# Tuning a helical minibinder against an Acinetobacter DUF4065 protein

The binder covers a mixed surface of helices and loops on its target, a DUF4065 domain-containing protein from Acinetobacter. One part is a helix presenting a phenylalanine beside a lysine and a glutamate. Another is a loop carrying tryptophan, lysine and tyrosine in a row, and the rest includes a methionine, a second tyrosine and several polar groups.

Target sequence: MAYSALQVANRIIEKGREKGLYFTQMQLLKLVYIAHGWYLAVSDAPLINNQVEAWKYGPVISDLYQVVKVFGSEQIKGDLINNPVAFSDDAETVMDFVIRNYGSFSAFKLSEITHAPNTPWSETFNQDGGWAEVITNGAIQKHYRELYKQYFN

Starting binder, 90 residues: GISFEEMKKRLKEFREIALREIKEAKEENGGLTDDEVDDLFEELYDEPFEDVGSEVDDAWSNLTPNPEEDPENEYIVDFLTALYREVLEL

Backbone model:
Amino acid sequence: MAYSALQVANRIIEKGREKGLYFTQMQLLKLVYIAHGWYLAVSDAPLINNQVEAWKYGPVISDLYQVVKVFGSEQIKGDLINNPVAFSDDAETVMDFVIRNYGSFSAFKLSEITHAPNTPWSETFNQDGGWAEVITNGAIQKHYRELYKQYFN
Amino acid sequence: GISFEEMKKRLKEFREIALREIKEAKEENGGLTDDEVDDLFEELYDEPFEDVGSEVDDAWSNLTPNPEEDPENEYIVDFLTALYREVLEL
Repeated sequence: MAYSALQVANRIIEKGREKGLYFTQMQLLKLVYIAHGWYLAVSDAPLINNQVEAWKYGPVISDLYQVVKVFGSEQIKGDLINNPVAFSDDAETVMDFVIRNYGSFSAFKLSEITHAPNTPWSETFNQDGGWAEVITNGAIQKHYRELYKQYFN
Repeated sequence: GISFEEMKKRLKEFREIALREIKEAKEENGGLTDDEVDDLFEELYDEPFEDVGSEVDDAWSNLTPNPEEDPENEYIVDFLTALYREVLEL
């Protein structure tokens, strides 16, 4: 079952708040993308139903950006939605993993690791001359499965 | 806020501070991990933009798929992106 990027973003905010972590919209956009990538790798299914696009400075979930850009540079303190949904145990586990391993990174670092060479972004952005092309779930899954192998051989 | 010319001046000053401080920290500690560089960079970033931090962060936040539409934001983000990569390689 796939969720909206906004539902996932809201859940990440809730989980972060329980740990005393607050995110800017730029951190949140990258964390949702990273969670989608790990979920593709471990569950062989998409976490979000939204498209991911290759922008100049990395992958962007444009549907989510349009909602959260209003926060500008501020940390997001409140909920993004009024009626949160229930997530599967696998989705909860992946989001917990992402917050634990990526939740303390600056927006600078999250941006760097998501648009470095040999990432789904770099393959998409360079290949087509690079504005707003869709980064496929297949490309994302391939990358995060390679990362998964590095963790477990 | 501040003018774009003043913003460029602050970015250049920050670059000099970041390169100096991170290089010195790497030398004194026999290197730094990428996480330690990230922490120090973020700490150094906060002070020089404290009174206009929203303008720099807004530039970062208001990126578009077509950056030629906002050349001032593109300049700021390109500058900080390149600087961040540079301090990792020191």

All structures and mutation effects here come from computational prediction, and none is measured. Each trial makes one mutation in the binder and compares it with the incumbent, meaning the best design so far.

## Helix 4 and the target's aromatic loop

Trial 1 is Val77→His, and predicted binding goes down. Both side chains rest against target Tyr57, but with histidine, binder Ser61 loses its hydrogen bonds to target Gln25 and Tyr65. The larger ring may shift how the binder sits, with the cost appearing elsewhere. Valine stays.

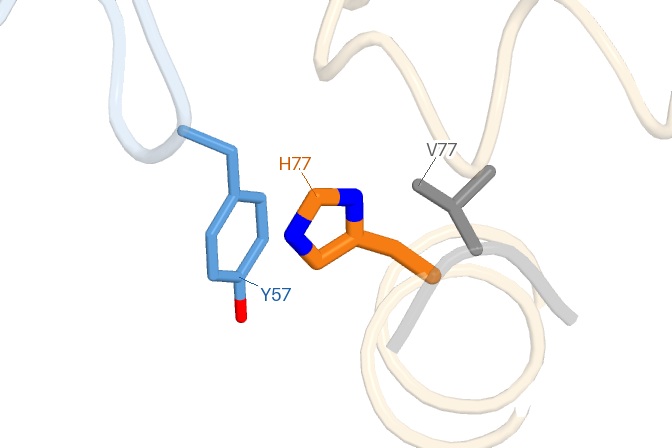
Val77→His beside target Tyr57, with the old side chain in gray, the new one in orange and target residues in blue. Each close-up shows one of several predicted models, with close polar atoms joined by dashes; only those that persist from model to model count as bonds in the text.

In trial 2, the Glu74→Ile variant's computed affinity falls far below the incumbent's. Glu74 forms a salt bridge with target Lys56 and a backbone hydrogen bond to target Tyr57. Isoleucine cannot pair with a charge, which plausibly contributes, but the variant has no reliable bound structure to inspect. The mutation is dropped.

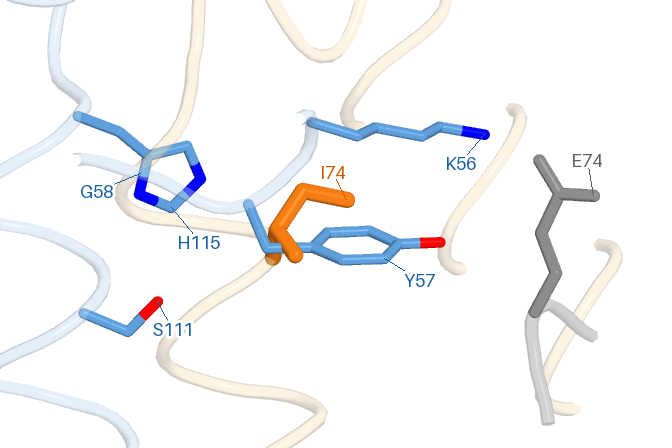
Glu74→Ile overlaid on the incumbent's pose, near target Lys56, Tyr57 and His115.

Trial 3, Glu89→Ser versus the incumbent: about equivalent in predicted binding. Neither residue makes a lasting contact with the target from this end of helix 4. Binder Trp60 loses touch with target Met26 at no evident cost, and the incumbent stands.

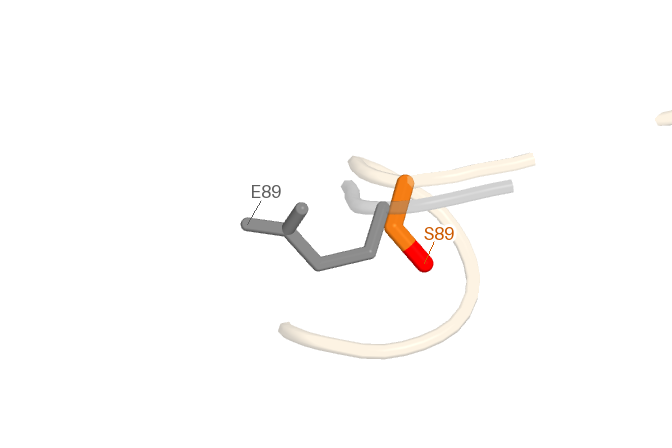
Glu89→Ser, with no target residue close enough to draw.

## Positions on helices 3 and 2

With Ser61→Gln in trial 4, modelled binding essentially stays put. The helix 3 serine hydrogen-bonds to target Gln25 and, through its backbone, to target Tyr65. Glutamine keeps both bonds and also lies against both residues. The added contact brings no clear benefit, so serine is retained.

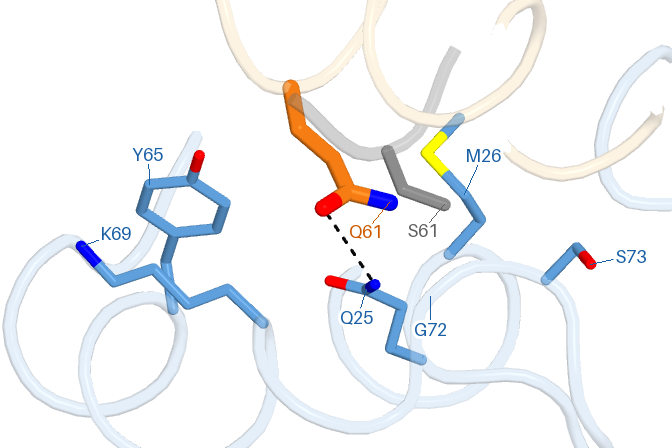
Ser61→Gln among target Gln25, Met26, Tyr65 and Ser73.

In trial 5, the Pro48→Tyr variant's predicted affinity improves greatly over the incumbent's. Neither residue steadily touches the target, yet binder Leu63 gains contacts with target Met26 and Trp55. Position 48 lies in helix 2, where proline cannot donate the usual backbone hydrogen bond. Replacing it may let the helix settle and seat the binder better, though this does not show that tyrosine in particular is needed. Tyr48 is carried forward.

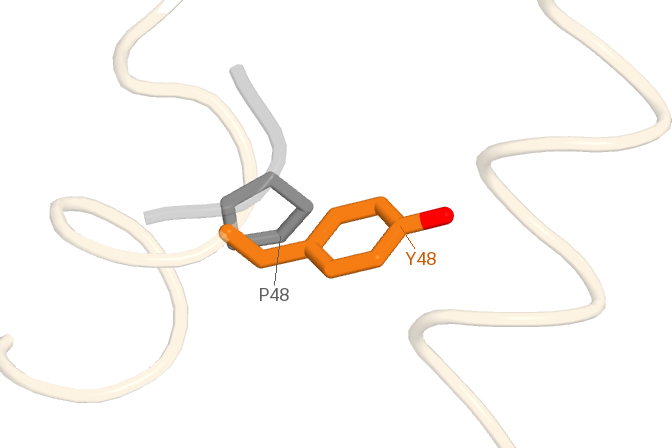
Pro48→Tyr, with no target residue near enough to be shown.

## Around target Lys56, Phe108 and Ser106

Trial 6, Glu74→Ile versus the new incumbent: weaker, by prediction. On this background, isoleucine lies against target Lys56 and Tyr57 and keeps the backbone bond to the latter. However, the salt bridge from position 74 to the lysine disappears, as does the one from binder Asp78. Nonpolar contact seems a poor exchange for those charge pairs, and Glu74 remains.

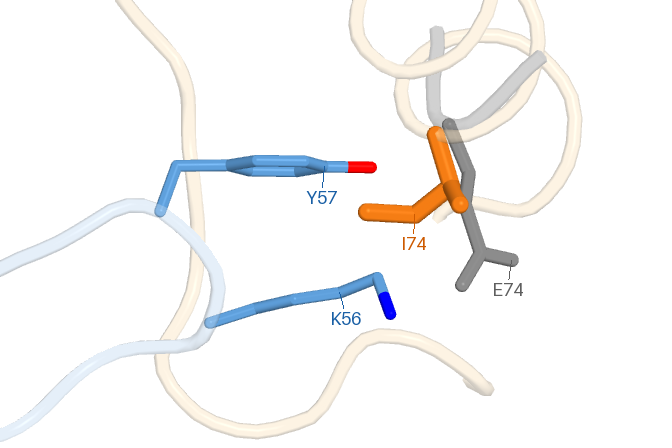
Glu74→Ile beside target Lys56 and Tyr57.

Trial 7 makes Tyr45→Arg, and expected binding drops sharply. Either side chain reaches target Phe108 from helix 2, but in the variant binder Leu63 loses contact with target Trp55. A flexible, charged side chain probably supports the phenylalanine less well than an aromatic ring does. Tyrosine is kept.

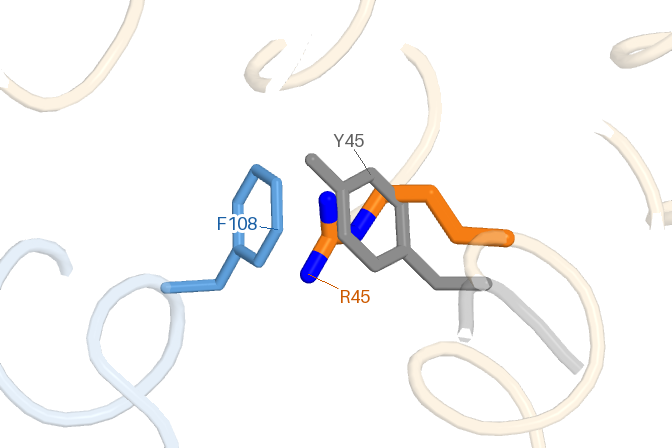
Tyr45→Arg next to target Phe108.

In trial 8, the Trp60→Phe variant's affinity declines in silico. In the incumbent, this helix 3 tryptophan touches target Phe108 and Ser111, whereas phenylalanine touches target Met26 and Phe108. The smaller ring may fill the space less completely, and it is not adopted.

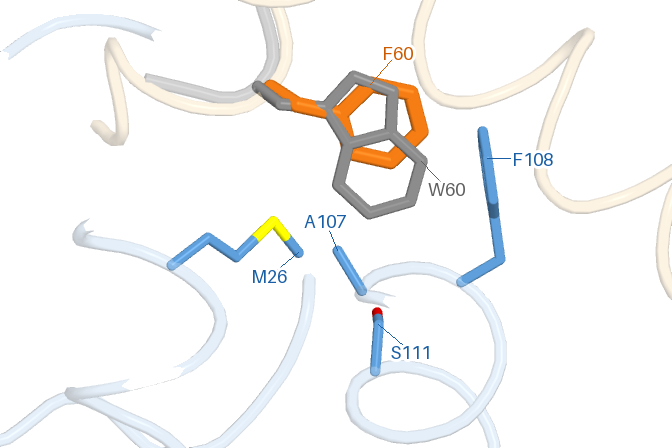
Trp60→Phe among target Met26, Ala107, Phe108 and Ser111.

Trial 9, Asp38→Asn versus the incumbent: much weaker in the prediction. From helix 2, aspartate hydrogen-bonds to both the backbone and side chain of target Ser106 and rests against target Lys109. Asparagine keeps only the side-chain bond, and a new bond from binder Glu42 to that serine does not compensate. A carboxylate, with two accepting oxygens and a negative charge near the lysine, appears to suit the site better. Asp38 stays.

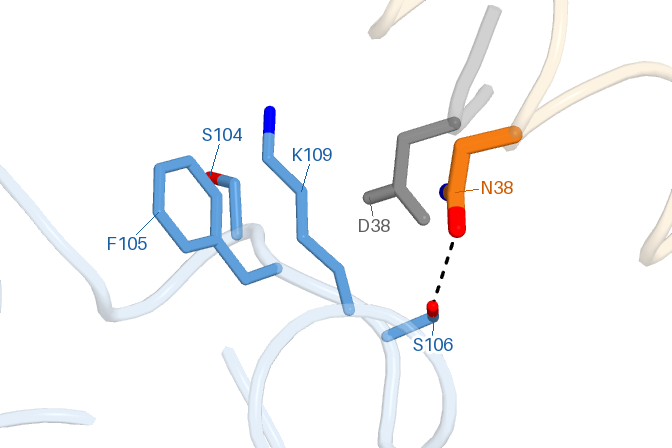
Asp38→Asn near target Ser104, Phe105, Ser106 and Lys109.

## The binder's loop and the face of helix 4

With Leu63→Phe in trial 10, computed binding goes down. Leucine, in the loop after helix 3, nestles against target Met26 and Trp55. Phenylalanine keeps the methionine contact and a backbone bond to target Tyr65, but trades target Trp55 for Tyr57. The flat ring may fit less well than the branched chain, which is retained.

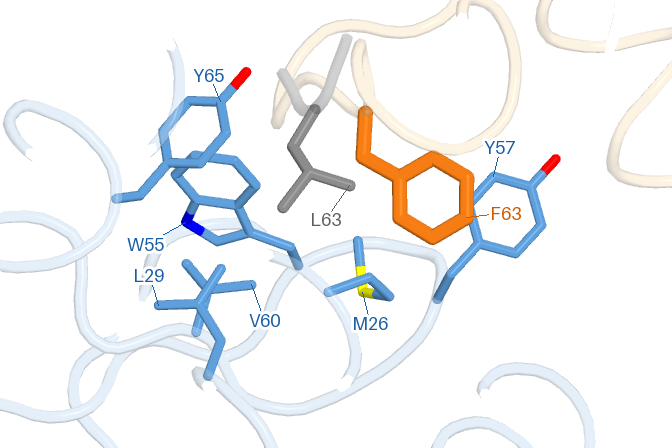
Leu63→Phe among target Met26, Trp55, Tyr57 and Tyr65.

In trial 11, the Tyr84→Phe variant's modelled affinity declines steeply. The tyrosine lies against target Phe108, Lys109 and Glu112, and without its hydroxyl the binder cannot be placed with confidence. A polar tip may suit those charged neighbours, but Tyr84 shows no hydrogen bond to the target, so the contacts do not explain the size of the loss. The mutation is discarded.

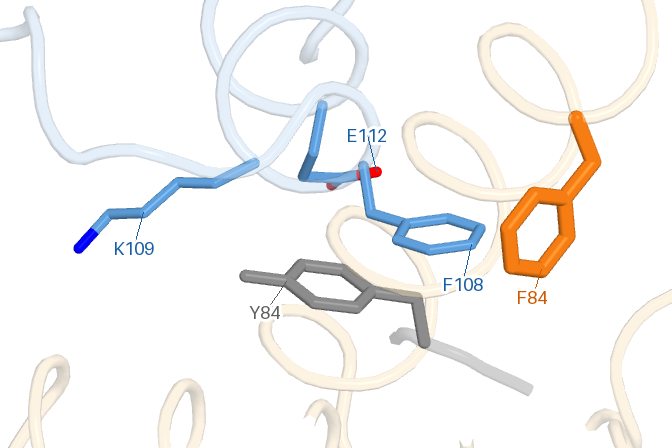
Tyr84→Phe superimposed on the incumbent's pose, with target Phe108, Lys109 and Glu112.

Trial 12, Val77→His versus an incumbent that now carries Tyr48: stronger in predicted binding. Histidine again takes valine's place against target Tyr57. Binder Asn62 gains a hydrogen bond to target Tyr65, while binder Ser61 loses one to the backbone of target Gly72. Only position 48 distinguishes this from trial 1, so the mutation's effect evidently depends on its background. His77 joins Tyr48 in the incumbent.

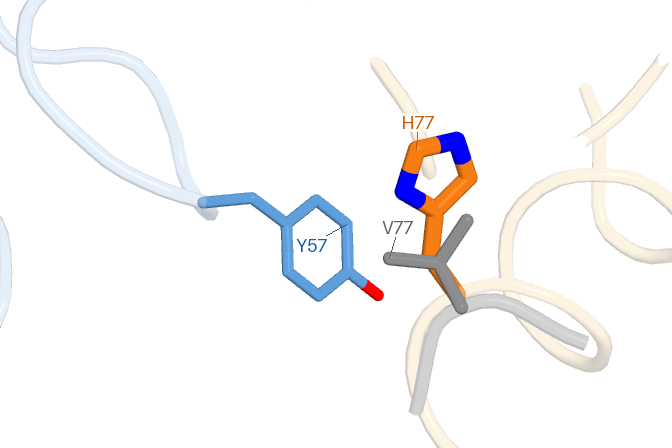
Val77→His alongside target Tyr57.

## The target helix from Phe108 to His115

Trial 13 introduces Tyr84→Asp, and predicted binding plunges. No dependable bound arrangement emerges. Aspartate removes the ring that covers target Phe108, Lys109 and Glu112, and it may repel the glutamate. Together with trial 11, this suggests that the site favors both ring and hydroxyl. Tyr84 stays.

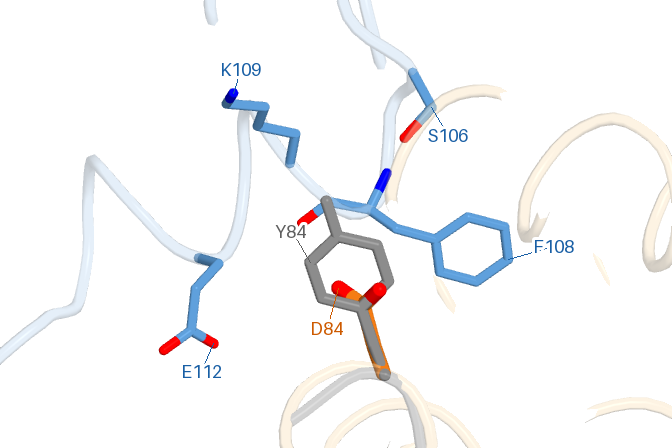
Tyr84→Asp overlaid on the incumbent's pose, near target Ser106, Phe108, Lys109 and Glu112.

In trial 14, the Arg85→Met variant's computed affinity drops far below the incumbent's. From helix 4, arginine lies against target Glu112, forms a salt bridge with it and hydrogen-bonds to target His115. Methionine is long but offers neither the charge nor the donor groups, which likely explains why its complex cannot be modelled reliably. Arginine is kept.

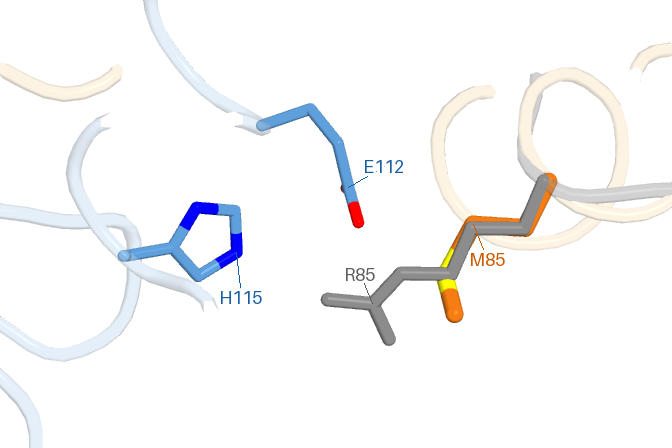
Arg85→Met placed on the incumbent's pose, beside target Glu112 and His115.

Trial 15, Phe41→Leu versus the incumbent: weaker, as modelled. Both residues touch target Phe108 from helix 2, but other contacts shift. Binder Trp60 gains target Ala107, and binder Ser61 swaps contact with target Ser73 for a bond to the backbone of target Gly72. Meanwhile, binder Asp78 loses its salt bridge to target Lys56, and binder Arg85 its bond to target His115. The larger ring may help keep helix 4 aligned, and it remains.

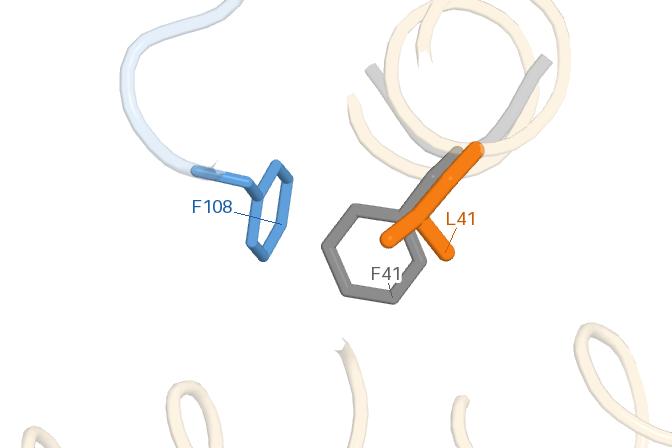
Phe41→Leu next to target Phe108.

## The patch at target Met26, Trp55 and Tyr65

With Leu63→Ser in trial 16, expected binding falls sharply. Leucine now contacts target Met26, Trp55 and Tyr65, while serine only grazes the two aromatics. Binder Asp58 loses its bond to target Ser73, and binder Ser61 its contacts with target Gln25 and Gly72, although binder Asp38 gains packing against target Ser106. Serine probably leaves the hydrophobic patch underfilled, and it is rejected.

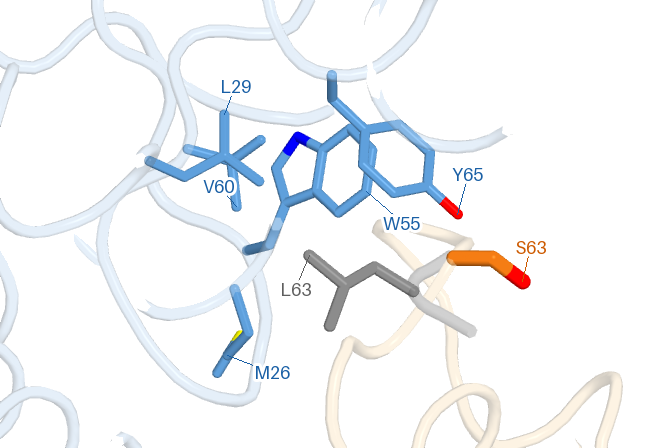
Leu63→Ser among target Met26, Leu29, Trp55, Val60 and Tyr65.

In trial 17, the Leu63→Met variant's affinity declines greatly in silico. Methionine keeps the contacts with target Trp55 and Tyr65, including the backbone bond, but touches target Val60 instead of Met26. Binder Ser61 comes away from target Gly72 and Ser73, while binder Asp58 gains a bond to the latter's backbone. With phenylalanine and serine also faring worse, leucine's shape seems to matter as well as its hydrophobicity. Leu63 stays.

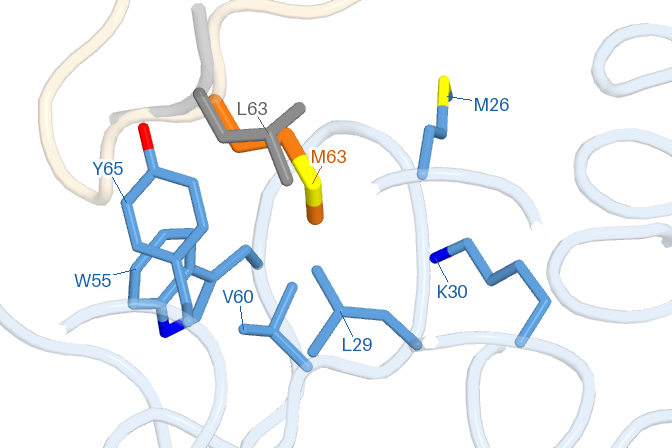
Leu63→Met among target Met26, Trp55, Val60 and Tyr65.

## The interface as a whole

The best design carries Pro48→Tyr and Val77→His. It is predicted to bind far better than the starting binder, with a confidently modelled interface.

Final sequence: GISFEEMKKRLKEFREIALREIKEAKEENGGLTDDEVDDLFEELYDEYFEDVGSEVDDAWSNLTPNPEEDPENEYIHDFLTALYREVLEL

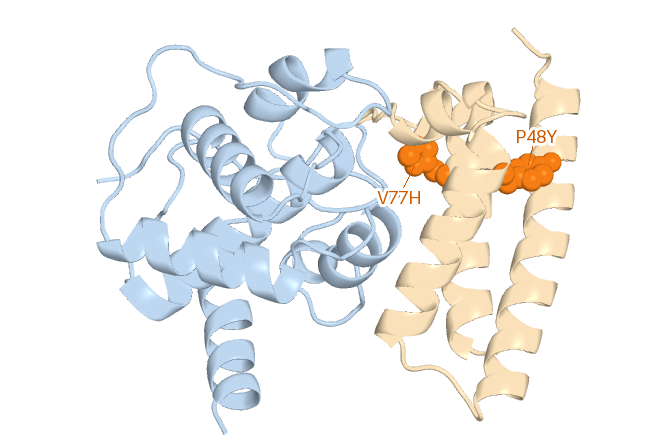
The whole final complex, with the target in pale blue, the binder in pale orange, and binder Tyr48 and His77 as orange spheres.

The predictions favor an aromatic cluster around target Phe108, built from binder Phe41, Tyr45, Trp60 and Tyr84, and a leucine at binder position 63 against target Met26, Trp55 and Tyr65. Around these they favor matched polar partners: binder Asp38 for target Ser106 and Lys109, binder Glu74 and Asp78 for target Lys56, and binder Arg85 for target Glu112 and His115. Away from the target, they prefer tyrosine to proline at binder position 48, and with that change in place, histidine to valine at 77. Binder positions 61 and 89 each tolerate the one substitution tried.

By the same predictions, the things to avoid are neutralizing the charges at binder positions 38, 74 and 85, shrinking the cluster's aromatics or making them charged, and reshaping Leu63. Even the conservative-looking Asp38→Asn, Tyr84→Phe and Leu63→Met carry large predicted costs.